# Tuning a nanobody against a fungal MalT-like TPR region

Target, a MalT-like TPR region domain-containing protein from leotiomyceta (possibly just one domain): MALGPKHTSTLFIVNNLGNFYANQGKLAEAEAMYSRVLQGYKMAIGPELLYSYIPALNTMFAFGDLFSRTDHKDMAKVIYIRALSGYTTV

Starting nanobody (VHH): QVQLVESGGGLAQAGGSLRLSCAASGRTSGINYMAWFRQPPGKEREFVAAGLGGGVITYYADSVKGRFTISRDNAKNTVYLQMNSLKPEDTAVYYCAAAERWRGPSAEGFDYWGQGTQVTVSS

Modelled complex:
Amino acid sequence: MALGPKHTSTLFIVNNLGNFYANQGKLAEAEAMYSRVLQGYKMAIGPELLYSYIPALNTMFAFGDLFSRTDHKDMAKVIYIRALSGYTTV
Amino acid sequence: QVQLVESGGGLAQAGGSLRLSCAASGRTSGINYMAWFRQPPGKEREFVAAGLGGGVITYYADSVKGRFTISRDNAKNTVYLQMNSLKPEDTAVYYCAAAERWRGPSAEGFDYWGQGTQVTVSS
Repeated sequence: MALGPKHTSTLFIVNNLGNFYANQGKLAEAEAMYSRVLQGYKMAIGPELLYSYIPALNTMFAFGDLFSRTDHKDMAKVIYIRALSGYTTV
Repeated sequence: QVQLVESGGGLAQAGGSLRLSCAASGRTSGINYMAWFRQPPGKEREFVAAGLGGGVITYYADSVKGRFTISRDNAKNTVYLQMNSLKPEDTAVYYCAAAERWRGPSAEGFDYWGQGTQVTVSS
């Protein structure tokens, strides 16, 4: 089940929709978008490259902010630490 | 509707390993979180591990951190729990669970559940 090149372009748009929903306070919708984006990047570029791929790290950061805003601080911390590790390895 | 089917349970010795699988089927497109819970004999169901973003981010209970690894094969809609360095206190029925939204690491936060698979760890 291979994903074509268009999938990464779609993921960029889905991430922007996630940010749009988050800015509107539509946090459930944002959550779904960010989750789809991360899953999509994993499928498109593989688990090893994903953790140093800046667009995926940006989505992780936004996802962490969402958890922080919804009082899931333990999950937010896990995500922030993961994203930070990726940024400092790039 | 989402159906979750666990497999891979059985008998292990202390210090040994087991690998559990959970296959998801049905209307899985809205499932953003998959997790493992366990229910030890005479105790309440407790959180073990969860994966989000297709398994990109993983979160573990303190009692299993460093010994258990959750992973996901998105093409097969299957989540795994690799259990290493098993202890008798890991003896429990292990349940696969799924949710659309993260509502915390409690059983009440998950929408869909499997039937469970028994893991028994003897000394």

The site is mostly helical. On the target, E31, S35, Q39 and K42 offer polar groups, L38, F63, F67, M75 and I79 supply hydrophobic surface, and loop residues L50, Y51 and H72 border them. The nanobody approaches with N32 and Y33 from CDR1, positions 52 to 59 from CDR2, and R101 and W102 from CDR3. Numbering is sequential along each chain, with no antibody scheme.

All structures and effects on binding here are computed, and none is measured. Each design is built on and compared with the baseline, meaning the best sequence up to that point.

## CDR1 and CDR2 along the target's S35 to K42 stretch

With G54W, the binder is predicted to hold the target less firmly. G54 makes a backbone hydrogen bond to the target's K42. Tryptophan keeps that bond and adds packing against the target's S35 and Q39, so lost contacts don't explain the result. A large ring may simply suit this turn poorly. The starting sequence remains the baseline.

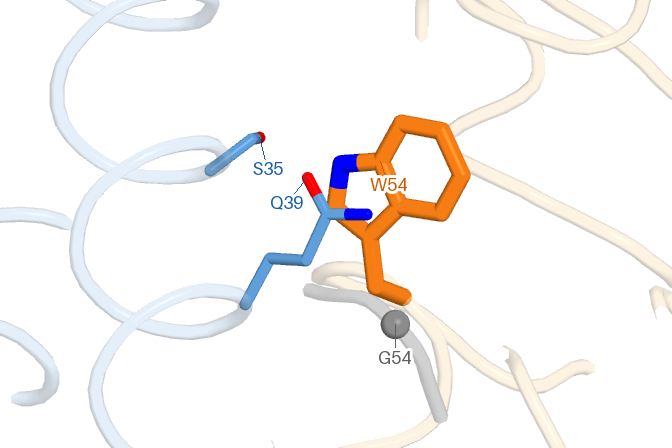
G54W beside target residues S35 and Q39, with the old side chain gray, the new one orange and the target blue. Dashes in these pictures mark polar contacts in a single prediction; only those that persist from model to model count as bonds in the text.

N32Y tightens the predicted grip. Asparagine hydrogen-bonds to the target's S35 and rests against it. Tyrosine gives up the bond but lies across S35, R36 and Q39. Covering more of the helix with a flat ring seems to be worth more than the small polar contact. N32Y joins the baseline.

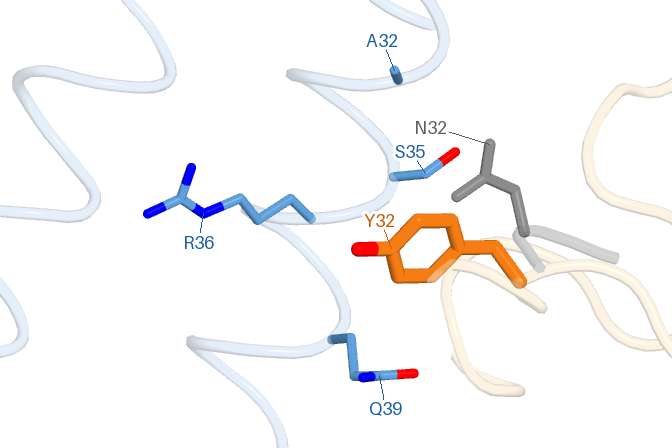
N32Y with target residues A32, S35, R36 and Q39.

For V56K, the computed call is far worse. V56 nestles among the target's L38, K42, L50 and Y51, with a backbone hydrogen bond to Y51. The lysine variant has no reliable docking position. A likely reason is that it brings a positive charge into a largely hydrophobic nook that already has a lysine beside it. Valine stays.

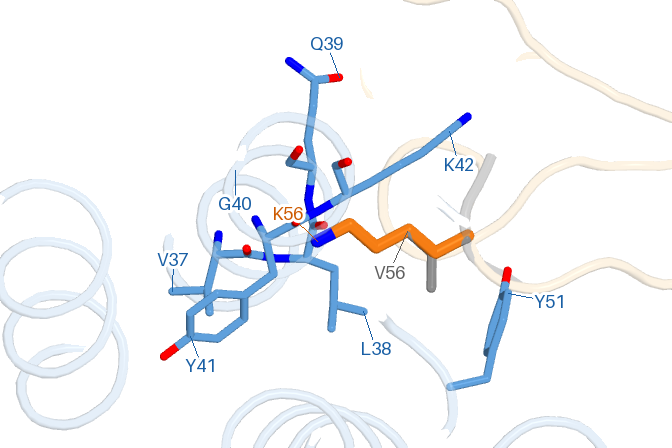
V56K laid onto the baseline's pose, near target residues L38, Q39, K42 and Y51.

## The CDR2 turn and its neighbors

With Y32Q/G53S/G54D, the modelled hold is weaker. Q32 replaces the ring's packing with hydrogen bonds to the target's S35 and Q39. S53 bonds to S35 and touches L38, both of which glycine only grazed, and D54 forms a salt bridge with the target's K42. Meanwhile, the binder's framework residues R72 and N74 lose their contacts with K42 and Q39. The new polar bonds apparently don't cover the losses, though no single mutation can be blamed. None is kept.

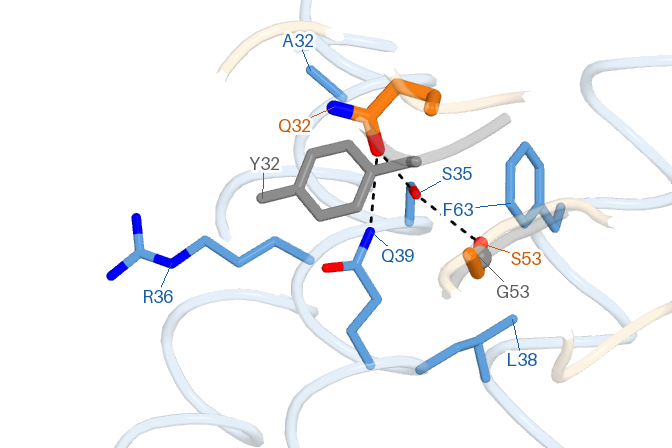
Y32Q and G53S with target residues S35, R36, L38 and Q39.

The predicted grip loosens with S29F/Y32N/G55L. Position 29 has no consistent contact with the target as either residue, and position 55 only brushes the target's K42 and Y51. N32 retreats to S35 alone, and the same framework contacts disappear. Losing the tyrosine is a plausible cause, since that undoes the earlier gain. The baseline is unchanged.

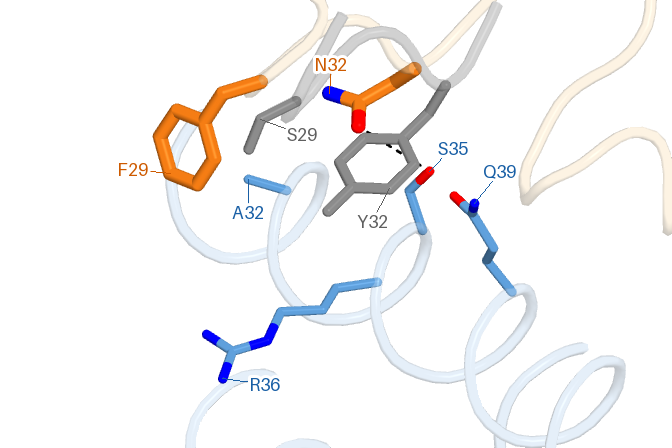
Y32N and S29F, with target residues A32, S35, R36 and Q39.

G53S on its own comes out worse in the prediction. Glycine skims the target's S35, L38 and Q39, while serine presses against S35 and L38 without forming a hydrogen bond. A hydroxyl tucked in without a partner could cost more than the packing returns. It isn't adopted here.

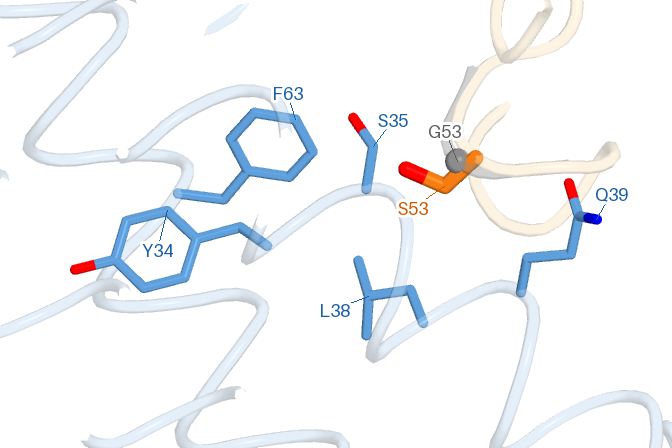
G53S among target residues S35, L38, Q39 and F63.

With G53D/G54E/G55S, the binder is expected to hold much less firmly. D53 makes a salt bridge with the target's K42, E54 lacks glycine's backbone bond to that lysine, and the S55 backbone bonds to the target's R82. The binder's L52 also leaves F67 and M75, and V56 leaves K42. Replacing the whole glycine run appears to shift the loop, gaining a charge pair at the expense of hydrophobic packing. The set is dropped.

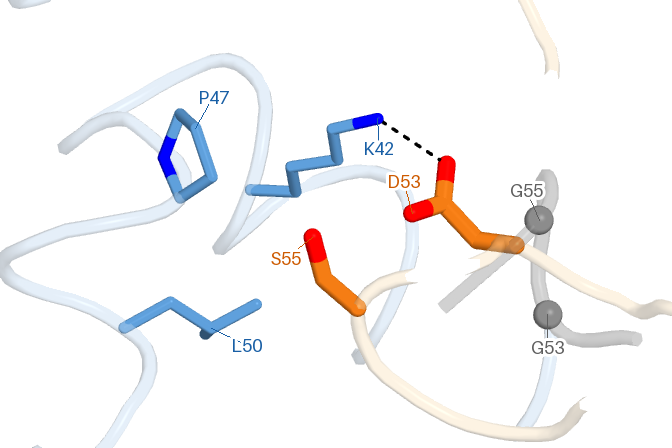
G55S and G53D near target residues K42, P47 and L50, with the old binder laid onto the new pose.

G53S/G54D/T58I tightens the modelled grip. S53 now hydrogen-bonds to the backbone of the target's S35 and sits against L38 and Q39. D54 retains the backbone bond to K42 and adds a hydrogen bond and packing with Q39. Position 58 only grazes the target's V78, before and after. The binder's L52 trades M75 for F63, and the framework contacts go, so those are evidently dispensable.

Since G53S alone is unfavorable, the gain seems to need one or both of its companions, perhaps because they help the hydroxyl find a partner. All three mutations enter the baseline.

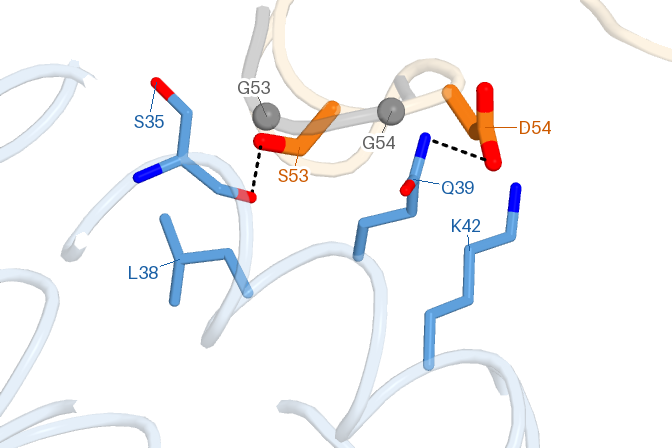
G53S and G54D with target residues S35, L38, Q39 and K42.

## CDR1, CDR3 and the hydrophobic contacts between the loops

The computed verdict on Y33S is far worse. Y33 lies against the target's E31 and hydrogen-bonds to it. With serine, the complex has no dependable predicted arrangement. Serine also has a hydroxyl, but is probably too short to deliver it to E31, and it leaves the ring's space empty. Y33 is retained.

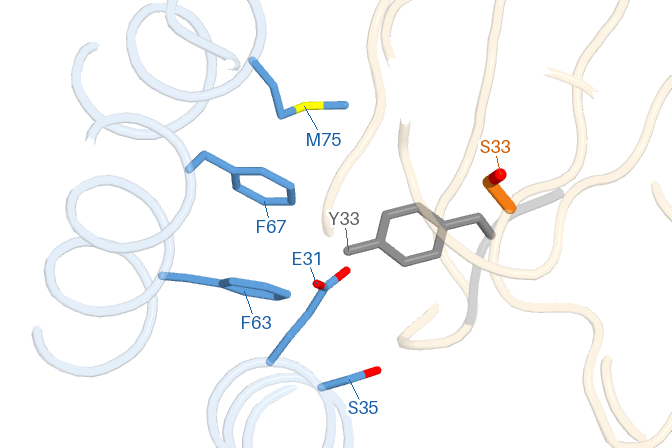
Y33S with target residues E31, S35, F63, F67 and M75.

With Y32N, the predicted hold is much weaker. Asparagine hydrogen-bonds to the target's S35 and Q39 but lacks the ring's spread onto R36 and Q39. The binder's S53 changes too, swapping its bond to the S35 backbone for another to the same residue and losing L38 and Q39. This single reversal suggests that Y32 both covers the helix and helps seat CDR2, so it stays.

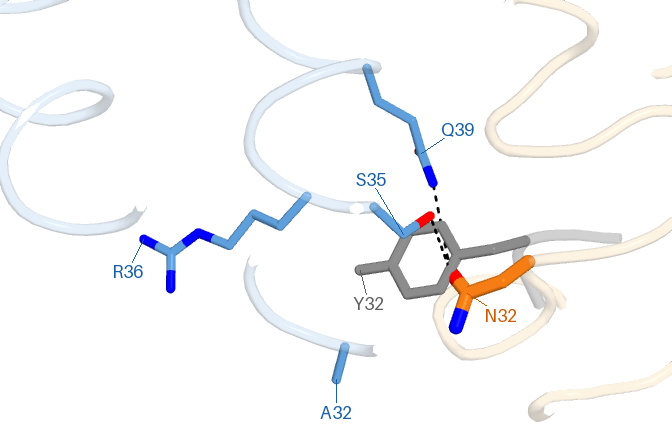
Y32N with target residues A32, S35, R36 and Q39.

The expected grip loosens sharply with Y32L/V56I/R103N. L32 touches the target's E31 and S35 instead of reaching R36 and Q39. I56 reproduces valine's contacts, and position 103 remains at the fringe of the target's H72. Elsewhere, the binder's L52 loses F67, and S53 loses L38 and its bond to the S35 backbone. Hydrophobicity alone may not be enough at position 32, although the other mutations could contribute. All are discarded.

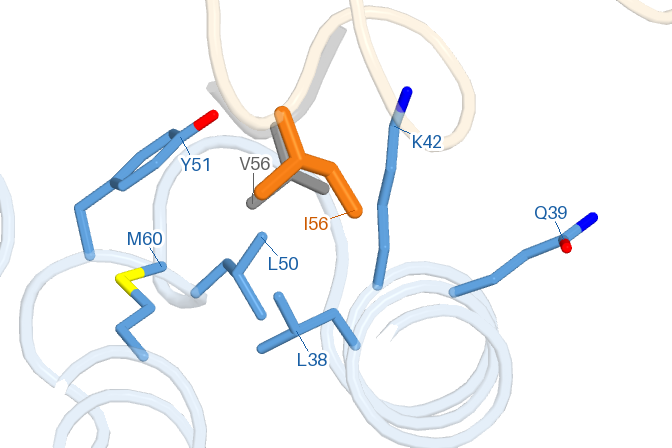
V56I with target residues L38, K42, L50 and Y51.

For V56I/W102F/G104K, the prediction is far worse, and no trustworthy binding pose emerges. In the baseline, W102 rests against the target's F67, H72, D74 and M75, hydrogen-bonds to D74, and makes backbone bonds to E31 and H72. Phenylalanine is smaller and lacks the indole NH, while lysine adds bulk where G104 skims H72 and D74. I56 keeps its contacts in the previous design, which points toward the CDR3 changes without proving it. The baseline stands.

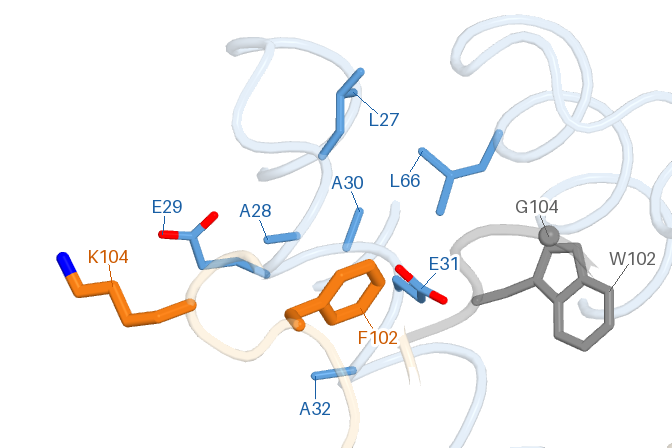
W102F and G104K laid onto the baseline's pose, with target residues including A28, E31, A32 and L66.

## Both sides of the CDR2 hairpin and adjoining CDR1

With Y59F, the binder is predicted to hold far less firmly. Y59 lies on the target's D74, M75 and V78, and removing just its hydroxyl leaves no convincing docked structure. That group may suit the polar edge by D74, but this baseline shows no hydrogen bond there, so the contacts don't account for such a large effect. Tyrosine is kept.

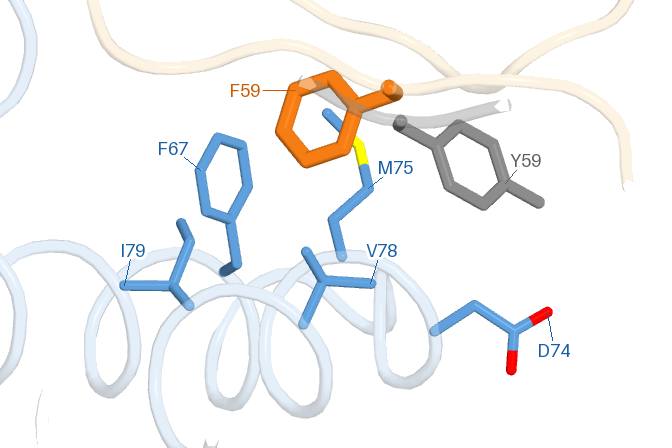
Y59F with target residues F67, D74, M75, V78 and I79.

S53T loosens the computed grip considerably. Threonine touches the target's S35, L38 and Q39 but loses serine's hydrogen bond to the S35 backbone. In such close quarters, the extra methyl probably keeps the hydroxyl from lining up. Serine stays.

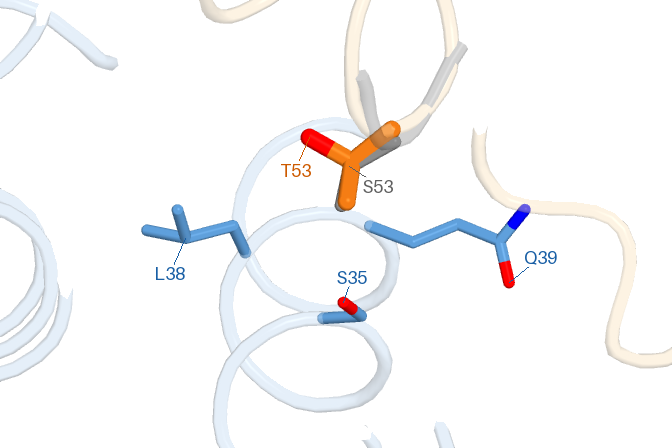
S53T with target residues S35, L38 and Q39.

The modelled call on Y32Q/Y33F/G55L is far worse. Q32 again exchanges broad packing for hydrogen bonds to the target's S35 and Q39. F33 cannot hydrogen-bond to E31 and only grazes it, while position 55 remains barely within reach of the target's Y51. The binder's S53 slips off L38 and Q39, and a new salt bridge from D54 to K42 doesn't rescue the design. The CDR1 changes are the likelier culprits, and the set is not carried forward.

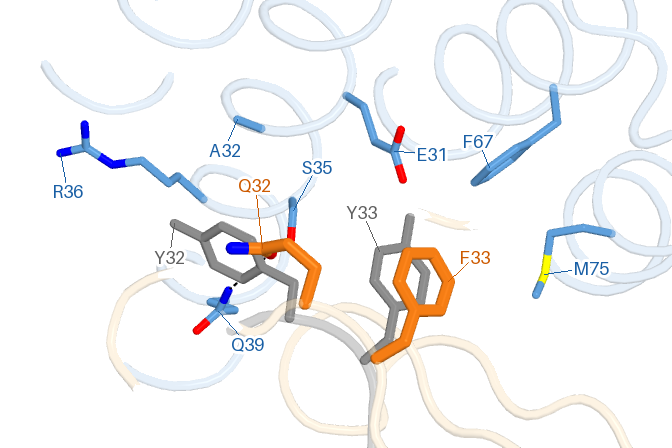
Y32Q and Y33F with target residues E31, S35, R36, Q39 and F67.

With G55V, the predicted hold weakens. Glycine and valine both just brush the target's Y51, so the contacts offer no explanation. One possibility is that a side chain branched right next to the backbone strains the turn. The baseline keeps glycine.

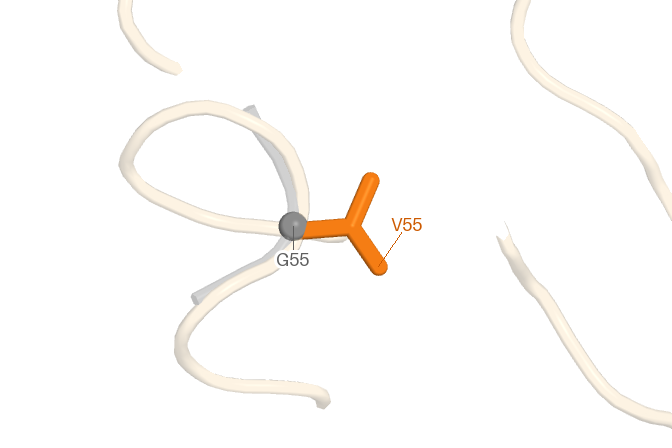
G55V, with no target residue close enough to be drawn.

The expected grip is much looser with Y32N/D54G/I58T. N32 reaches only the target's S35, and G54 keeps the backbone bond to K42 but loses Q39. T58 grazes V78 as isoleucine does. The binder's S53 again loses Q39 and its bond to the S35 backbone. Because Y32N alone is already very costly, this says little about positions 54 and 58. The reversals are dropped.

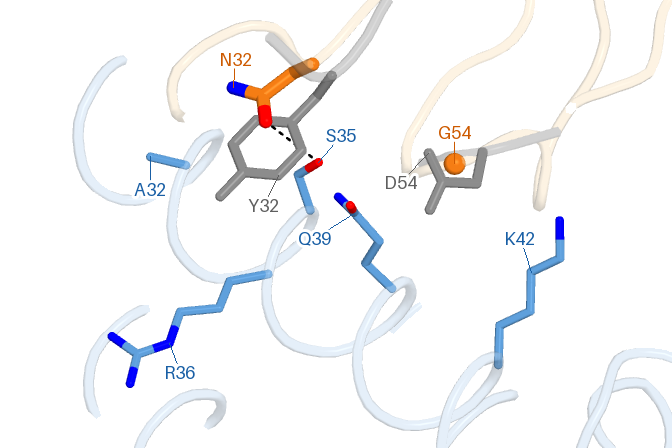
Y32N and D54G with target residues S35, R36, Q39 and K42.

I57V is computed to be worse. Isoleucine lies against the target's V78, I79 and R82. Valine, a carbon shorter, no longer reaches R82, and the neighboring V56 loses its packing on the target's Y51. The extra length seems to help seat this part of the hairpin, so I57 remains.

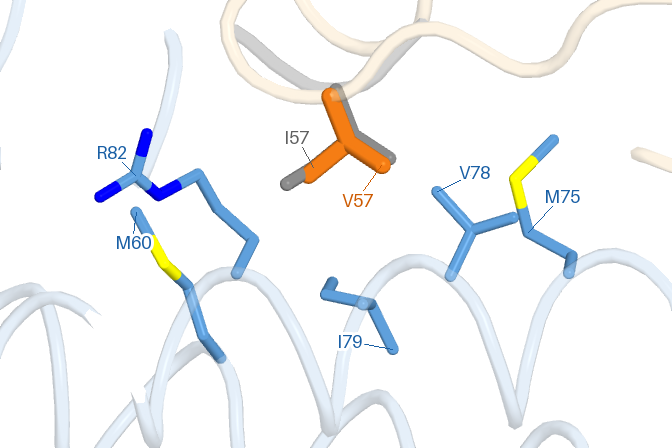
I57V with target residues M60, V78, I79 and R82.

With G55L, the binder is predicted to hold more firmly. Leucine only skims the target's Y51, as glycine does, so direct contact doesn't explain the gain. Leucine branches farther from the backbone than valine and may favor a useful turn shape without the same strain. The earlier losing designs containing G55L also lack Y32, which could mask any benefit. G55L joins the baseline.

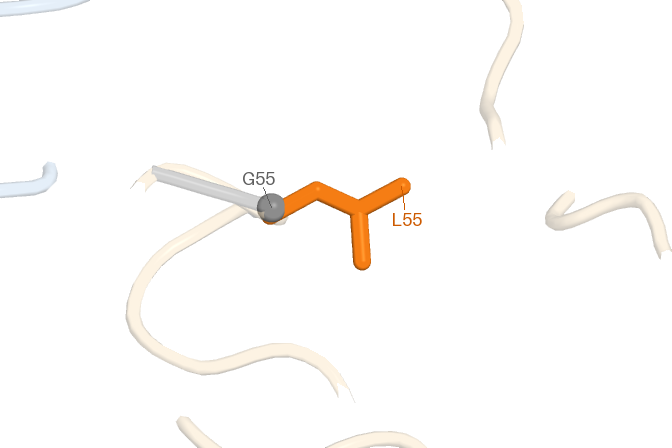
G55L, with no target residue near enough to show.

## The whole interface

The best design overall carries N32Y/G53S/G54D/G55L/T58I. It is predicted to bind far better than the starting nanobody, with a confidently modelled interface.

Its sequence: QVQLVESGGGLAQAGGSLRLSCAASGRTSGIYYMAWFRQPPGKEREFVAAGLSDLVIIYYADSVKGRFTISRDNAKNTVYLQMNSLKPEDTAVYYCAAAERWRGPSAEGFDYWGQGTQVTVSS

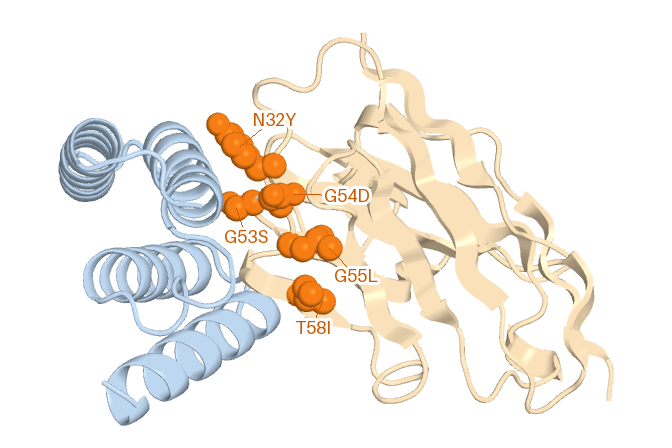
The whole final complex, with the target pale blue, the binder pale orange and the side chains that differ from the start as orange spheres.

The predictions favor tyrosines in CDR1: Y32 lying across the target's S35, R36 and Q39, and Y33 hydrogen-bonding to E31. In CDR3, the modelled complex has R101 against the target's A28 and E31, and W102 against F67, H72 and M75, though neither is tested alone.

In CDR2, they favor hydrophobic side chains that fit closely: V56 among the target's L38, K42, L50 and Y51, and I57 reaching I79 and R82. The untested L52 covers the target's F63 and F67. Position 59 needs its tyrosine, which in this last model hydrogen-bonds to the target's D74.

At the turn, the preferred arrangement is a small S53 bonded to the target's S35 backbone, together with D54, now salt-bridged to K42, and I58. These are supported only as a set. Leucine is favored at 55 despite hardly meeting the target.

The predictions argue against lysine at 56, tryptophan at 54, threonine at 53, valine at 55 or 57, and replacing any of the three interface tyrosines. They also caution against chasing polar bonds at the cost of packing, since several designs gain a hydrogen bond or salt bridge and still lose predicted affinity.